# Designing a nanobody against precorrin-2 dehydrogenase

A cysteine sits on a helix of bacterial precorrin-2 dehydrogenase, among small alanines and polar and charged neighbours. This helix and the surface around it are the site for our 117-residue nanobody. Nothing here is measured: every structure and every outcome is a computed prediction.

Target sequence: MRYYPLLLDLKGKKCVVAGGGRVAQRKVKSLLKAKARVWVISPDLTNGLGKLKRKKSILHIKSHYQAKYLNDAILVIAATSDEKINQAVACDAQAQGKLTNVVDAPRLSNFIVPSSIHKGDLIISISTNGKAPALSKRIRKDLNKLLIPRYAKFLKRLKAIRNDLQQRCAKPNLRRMLMHCLVNAKIPQEKILR

Starting nanobody: QVQLVESGGGLVQAGGSLRLSCAASGITISTYSMAWYRQDPGKQRALVARISSGGYTWYDDSVKGRFTISRDNAKNTVHLQMNSLKPEDTAVYYCNAFDVETKADYWGQGTQVTVSS

The predicted pose of the binder on its target:
Amino acid sequence: MRYYPLLLDLKGKKCVVAGGGRVAQRKVKSLLKAKARVWVISPDLTNGLGKLKRKKSILHIKSHYQAKYLNDAILVIAATSDEKINQAVACDAQAQGKLTNVVDAPRLSNFIVPSSIHKGDLIISISTNGKAPALSKRIRKDLNKLLIPRYAKFLKRLKAIRNDLQQRCAKPNLRRMLMHCLVNAKIPQEKILR
Amino acid sequence: QVQLVESGGGLVQAGGSLRLSCAASGITISTYSMAWYRQDPGKQRALVARISSGGYTWYDDSVKGRFTISRDNAKNTVHLQMNSLKPEDTAVYYCNAFDVETKADYWGQGTQVTVSS
Repeated sequence: MRYYPLLLDLKGKKCVVAGGGRVAQRKVKSLLKAKARVWVISPDLTNGLGKLKRKKSILHIKSHYQAKYLNDAILVIAATSDEKINQAVACDAQAQGKLTNVVDAPRLSNFIVPSSIHKGDLIISISTNGKAPALSKRIRKDLNKLLIPRYAKFLKRLKAIRNDLQQRCAKPNLRRMLMHCLVNAKIPQEKILR
Repeated sequence: QVQLVESGGGLVQAGGSLRLSCAASGITISTYSMAWYRQDPGKQRALVARISSGGYTWYDDSVKGRFTISRDNAKNTVHLQMNSLKPEDTAVYYCNAFDVETKADYWGQGTQVTVSS
């Protein structure tokens, strides 16, 4: 297996998106959900990105790409329509050891973004190792419809119970055992997996 | 008039080495991203190696560890050292100069590299 699955803490971290089109807009919105500091490098923006700029949710550099804009970025996405610009972004970013994704170009990328469901504190990510994106999208749709509302609701209740136990029970091993029992008693396994 | 002239191609046996050179005139390559592409018959040109104006290098996985791109800004030249050549490396190799700020994009005429088994 080529890819290592992980969840990145991007809160307050500089992330650069090269490009101002619809693909770039989707990537920017995803990074903003993780509370990243997002810089968008493009001569022009979609209307949606323009709204984000006016709200000061992103920093827009109205320019063509330059390598200096990658300074201090932890993550870089190349999402321009110009293949040569995307290649240059990838070269500069990877040479500096940054996490780099070029849209639709896995050979220029060192990470991929899976299809994900976010329901409250519950995150489910689905990847077919980049080989079957349509299947990943279908699986995401099926899981979102059938399973996620039940788990997200239950997770919210468990979080409240865990907080109460931490305040009232000083024995960590007992707290873990009680939470294990609650999880197994409240989620019927045989009906969910069908 | 901008001109990129490749040299150093030819016929070599598998396991051998070649050194491609690209001499630029009409531009000063110091501010350009320089690259070598190759074109297999019936396919589009594919990036083989790139060196940024700052000297950062990138290599396609198929050539990593065997090929080395370098630039000599004083001589206005770019090189591709190709070691441990394989028949699969047989292609026309093109020099490219690209300026990310202006989008200026120049190509050489190409040089044939043929690796026999």

Residues are numbered sequentially along each chain, not by an antibody scheme. Mutations are always in the nanobody, and each design is compared with the parent sequence, the best one so far.

1. What does W58Q+V100Y do? Result: predicted binding is reduced. In the parent, W58 in CDR2 lies against target C91 and L108, and V100 in CDR3 against target Y65 and I85. The variant cannot be placed reliably, so lost nonpolar surface at 58 and crowding at 100 are only possible causes.

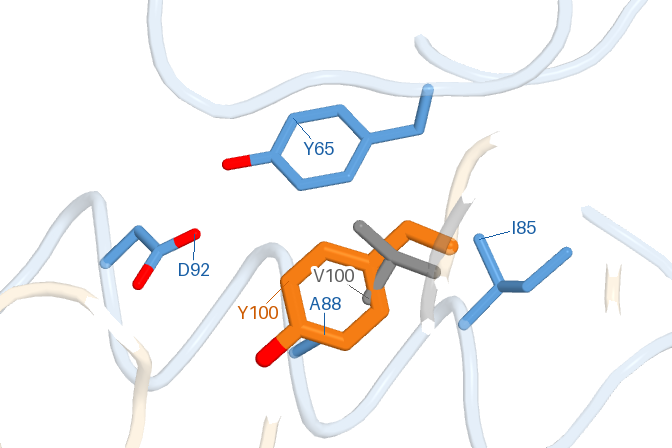
V100Y near target Y65, I85, A88 and D92, with the old side chain gray, the new one orange and target residues blue. Here and below, any dashes link polar atoms that lie close in one sampled model; the description keeps to bonds found in a majority of the models.

2. How does S33Y+W58V fare? Result: it comes out ahead in the prediction and becomes the parent. S33 in CDR1 has no stable contact, whereas tyrosine reaches target A88 and D92 and hydrogen-bonds to the aspartate. V58 keeps target C91 but gives up L108. The tyrosine's reach is a plausible source of the gain, though the mutations are not tested separately.

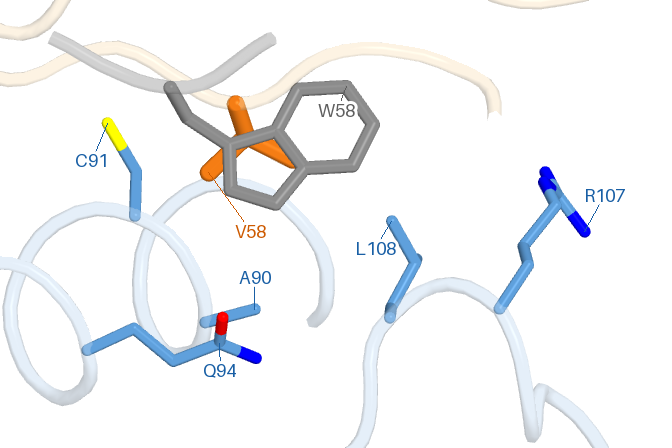
W58V beside target A90, C91, Q94, R107 and L108.

3. What about R50Y+F98W? Result: computed binding goes down sharply. The parent's R50 in CDR2 hydrogen-bonds to target Q87, and F98 in CDR3 rests on target K84 and I85. No dependable pose emerges for the variant, perhaps because the broader rings do not fit against the helix.

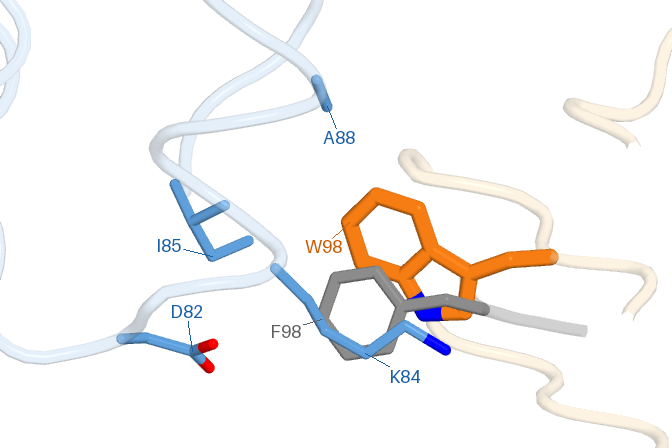
F98W with target D82, K84, I85 and A88.

4. What follows from R50S+T57L? Result: the design ranks worse. Serine loses R50's hold on target Q87 and only grazes C91, while L57 loses threonine's faint touch on that cysteine. Nanobody Y56 gains contacts with target C91 and Q94, but framework Y37 and L47 let go of target Q87, and W107 of target K84. Serine may be too short to support this region.

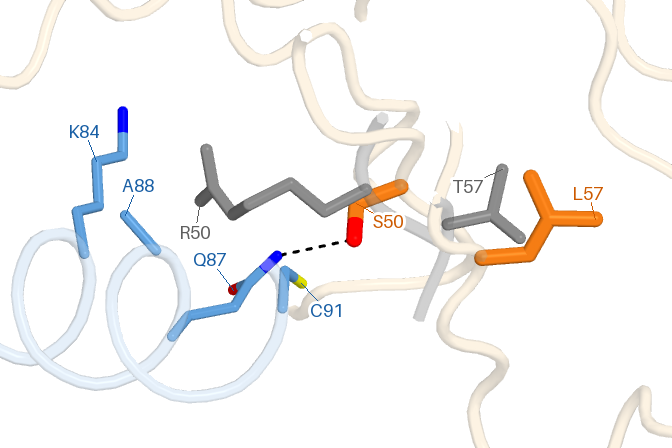
R50S+T57L near target K84, Q87, A88 and C91.

5. Where does Y33R+S52A land? Result: far behind in the prediction. The mutations remove the ring that meets target A88 and D92, and a CDR2 hydroxyl from a residue that brushes target C91 and D92. Arginine could in principle pair with that aspartate, but the model finds no trustworthy arrangement.

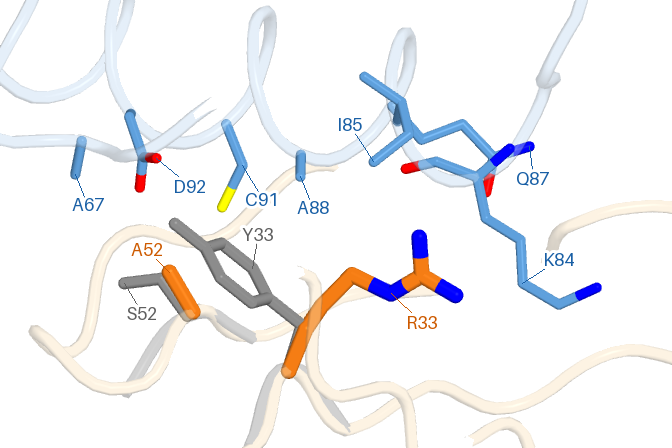
Y33R+S52A laid onto the earlier pose, with target K84, Q87, A88, C91 and D92.

6. What happens with Y33P+I51V+T57I? Result: predicted binding is greatly reduced, and the pose is uncertain. In the parent's CDR2, I51 has no lasting target contact and T57 hardly any. Suspicion therefore falls on proline, which cannot supply tyrosine's hydrogen bond to target D92 and may distort the backbone.

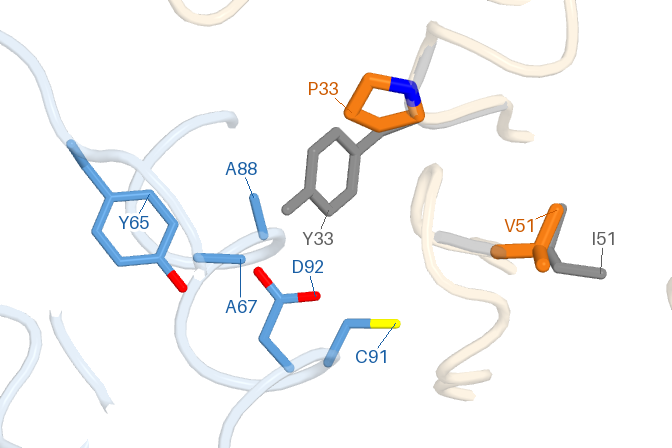
Y33P+I51V laid onto the earlier pose, with target Y65, A67, A88, C91 and D92.

7. How does Y33W+N96D compare? Result: it ranks far worse. Tryptophan stays aromatic but is larger and lacks the hydroxyl suited to target D92. N96 in CDR3 only skims target K84, and an aspartate might attract that lysine, but with no reliable pose neither effect can be checked.

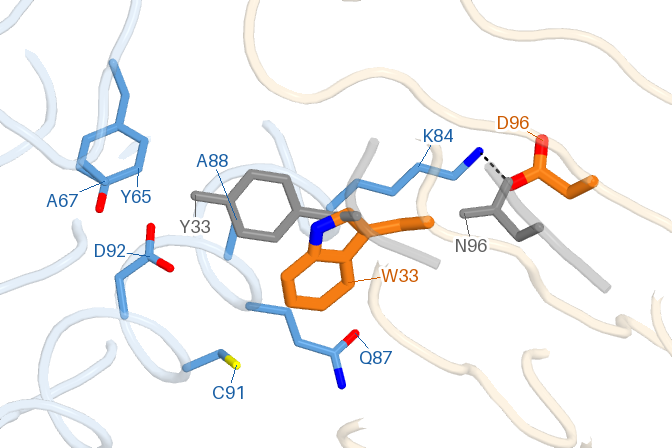
Y33W+N96D among target K84, Q87, A88, C91 and D92.

8. What comes of R50Q+N96W+V100I? Result: computed binding goes down. Q50 touches target C91 instead of Q87, W96 leans more fully on target K84, and I100 keeps target Y65 but loses I85. Nanobody L47 and W107 also lose contact, and K103's salt bridge to target D82 breaks. The added bulk may unsettle the wider interface.

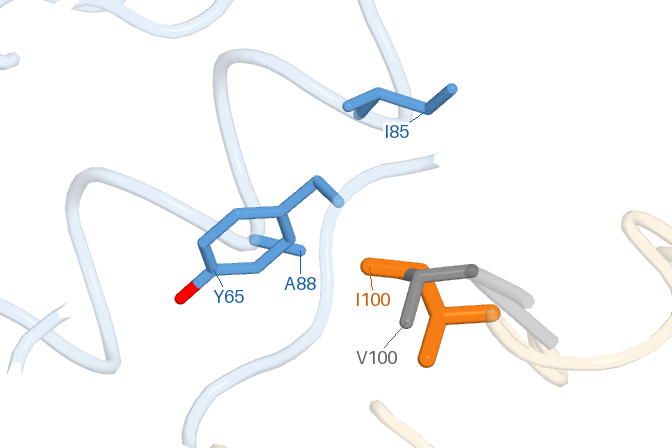
V100I beside target Y65, I85 and A88.

9. What is the effect of R50L+K103Y? Result: predicted binding is improved, and both mutations carry forward. Leucine gives up the hydrogen bond to target Q87 but nestles against both Q87 and C91. In CDR3, Y103 trades the salt bridge with target D82 for contact with target H64 and I85, including a hydrogen bond to the histidine. A snugger fit seems to outweigh the lost polar pairings.

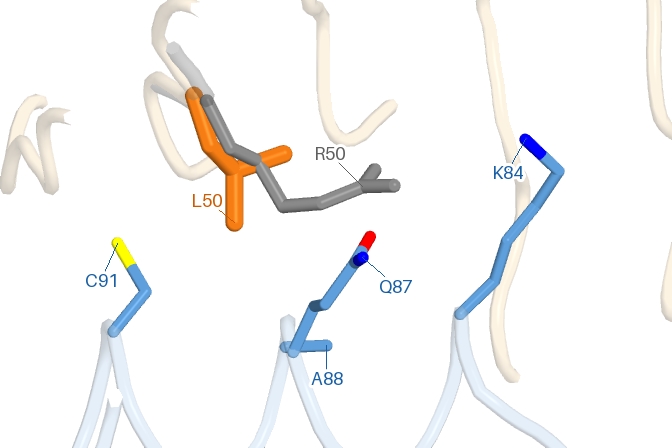
R50L with target K84, Q87, A88 and C91.

10. How does Y33S+F98W+Y103G do? Result: it comes out far behind in the prediction. It strips away the rings that meet target A88 and D92 on one side and H64 and I85 on the other, and enlarges the one over target K84. The pose is unresolved, and the causes cannot be separated.

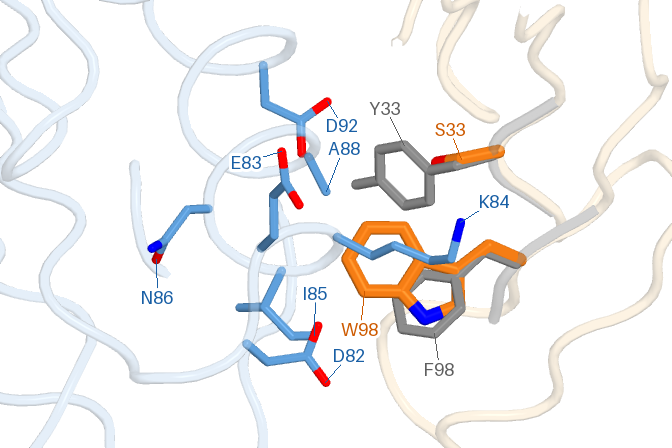
F98W+Y33S laid onto the earlier pose, with target D82, K84, I85, A88 and D92.

11. And Y33N+Y56V+F98E? Result: computed binding falls steeply. Gone are the aromatic side chains that meet target A88 and D92 (Y33), A95 and Q96 (Y56, in CDR2), and K84 and I85 (F98). No credible complex forms in the model, possibly because the smaller replacements cover too little of the helix.

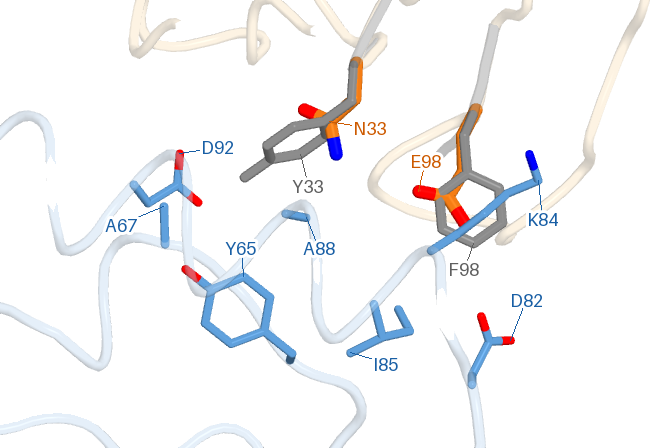
Y33N+F98E laid onto the earlier pose, with target K84, I85, A88 and D92.

12. What does L50R+V58W, restoring the starting residues, bring? Result: the design ranks worse. Arginine regains its hydrogen bond to target Q87, tryptophan regains target L108, and both still touch target C91. The contacts do not explain the drop, but in this background the prediction prefers leucine and valine as a pair.

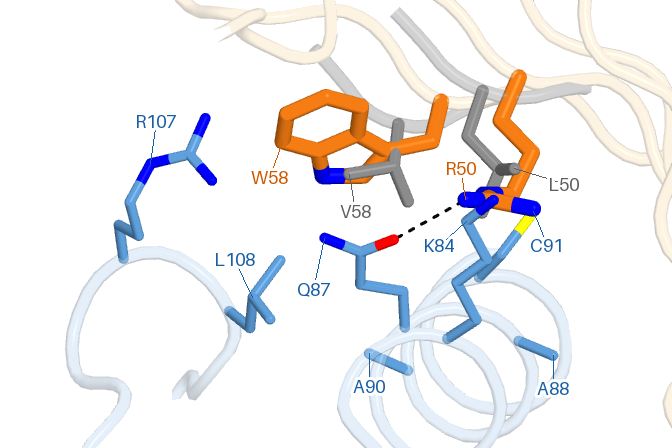
L50R+V58W near target Q87, A90, C91, R107 and L108.

13. How does L50S+Y56F+T57H turn out? Result: predicted binding is much reduced, with no settled pose. Serine replaces the leucine covering target Q87 and C91, position 56 loses its hydroxyl near target A95 and Q96, and position 57 grows. Serine at 50 also features in design 4, again with other mutations, so it is only a suspect.

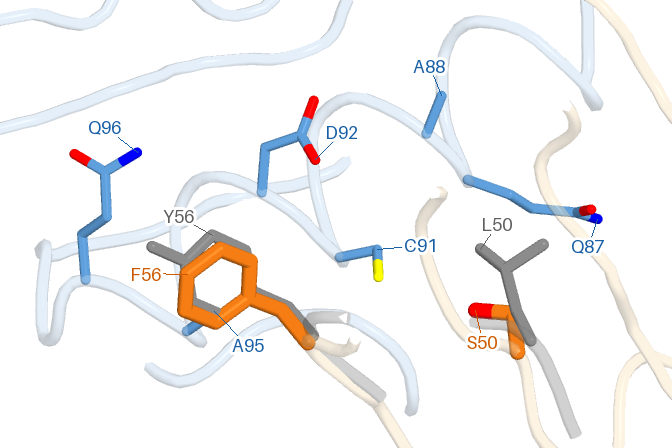
Y56F+L50S along target Q87, A88, C91, D92, A95 and Q96.

14. What about T57A+E101R+Y103Q? Result: computed binding goes up, making this the parent. A57 loses threonine's slight touch on target C91, and R101 in CDR3 meets target Q66 as glutamate did. Q103 stays against target H64 but loses the hydrogen bond and I85, while nanobody Y56 picks up target Q94. These shifts do not clearly account for the gain.

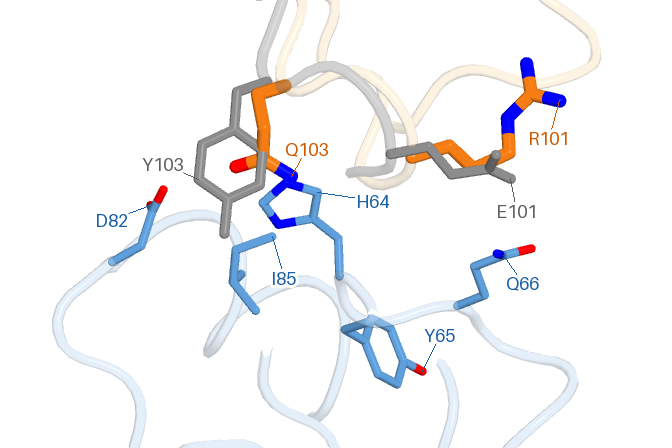
Y103Q+E101R with target H64, Y65, Q66, D82 and I85.

15. What does R101K+Q103R change? Result: predicted binding is essentially unchanged, so the parent stays. K101 keeps target Q66. R103 leaves target H64 for I85 and a salt bridge with D82, and nanobody Y37 adds a hydrogen bond to target K84. This edge of the site appears to accept alternative contacts.

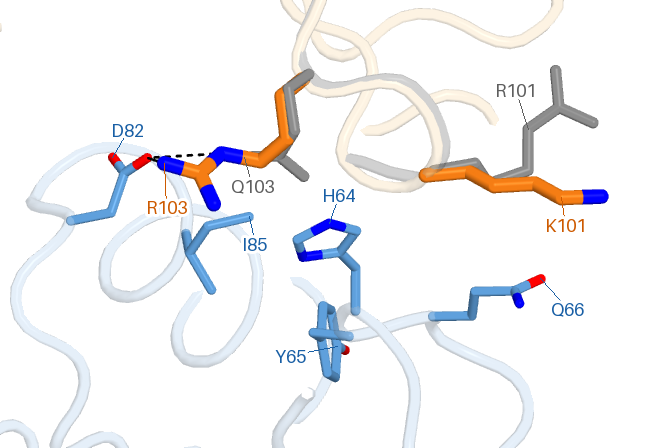
Q103R+R101K beside target H64, Y65, Q66, D82 and I85.

16. How does Y33R+L50W fare? Result: it ranks far worse and cannot be positioned with confidence. Arginine displaces the tyrosine bonded to target D92, and tryptophan puts a large ring where leucine fits against target Q87 and C91. Either could upset the fit.

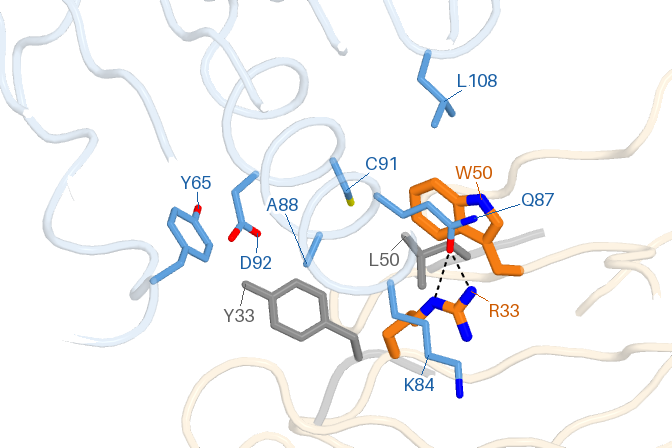
L50W+Y33R near target K84, Q87, A88, C91 and D92.

The best overall is design 14, which differs from the start by S33Y+R50L+T57A+W58V+E101R+K103Q. It comes out far ahead of the start in the prediction, with a confidently modelled interface.

Final nanobody: QVQLVESGGGLVQAGGSLRLSCAASGITISTYYMAWYRQDPGKQRALVALISSGGYAVYDDSVKGRFTISRDNAKNTVHLQMNSLKPEDTAVYYCNAFDVRTQADYWGQGTQVTVSS

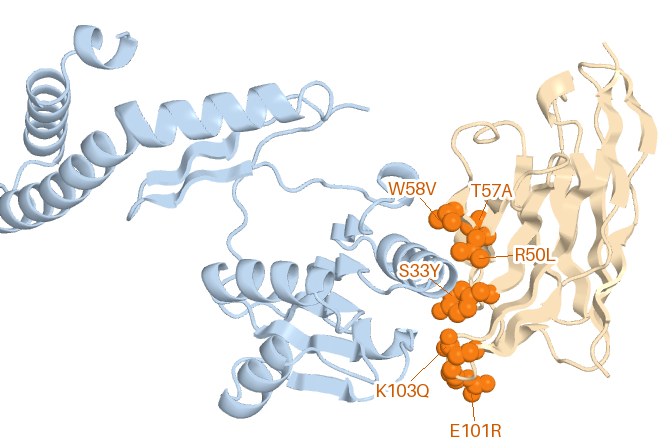
The whole final complex, with the target pale blue, the nanobody pale orange and side chains that differ from the start as orange spheres.

So what does this target want? The predictions favor covering the helix from target K84 to A95. That means tyrosine at nanobody position 33 for target A88 and D92, phenylalanine at 98 for target K84 and I85, and leucine at 50, valine at 58 and tyrosine at 56 around target C91.

Polar support comes from nanobody Y37 bonding to target Q87, N96 and D105 to target K84, and D60 to target R107, with framework L47 and W107 adding surface. At the edge, the predictions favor keeping V100 against target Y65, and accept long polar or basic side chains at 101 and 103.

They argue against replacing Y33 or F98, and against serine or aromatic rings at 50, although all of those changes come with other mutations. An extra hydrogen bond or salt bridge does not by itself promise better predicted binding.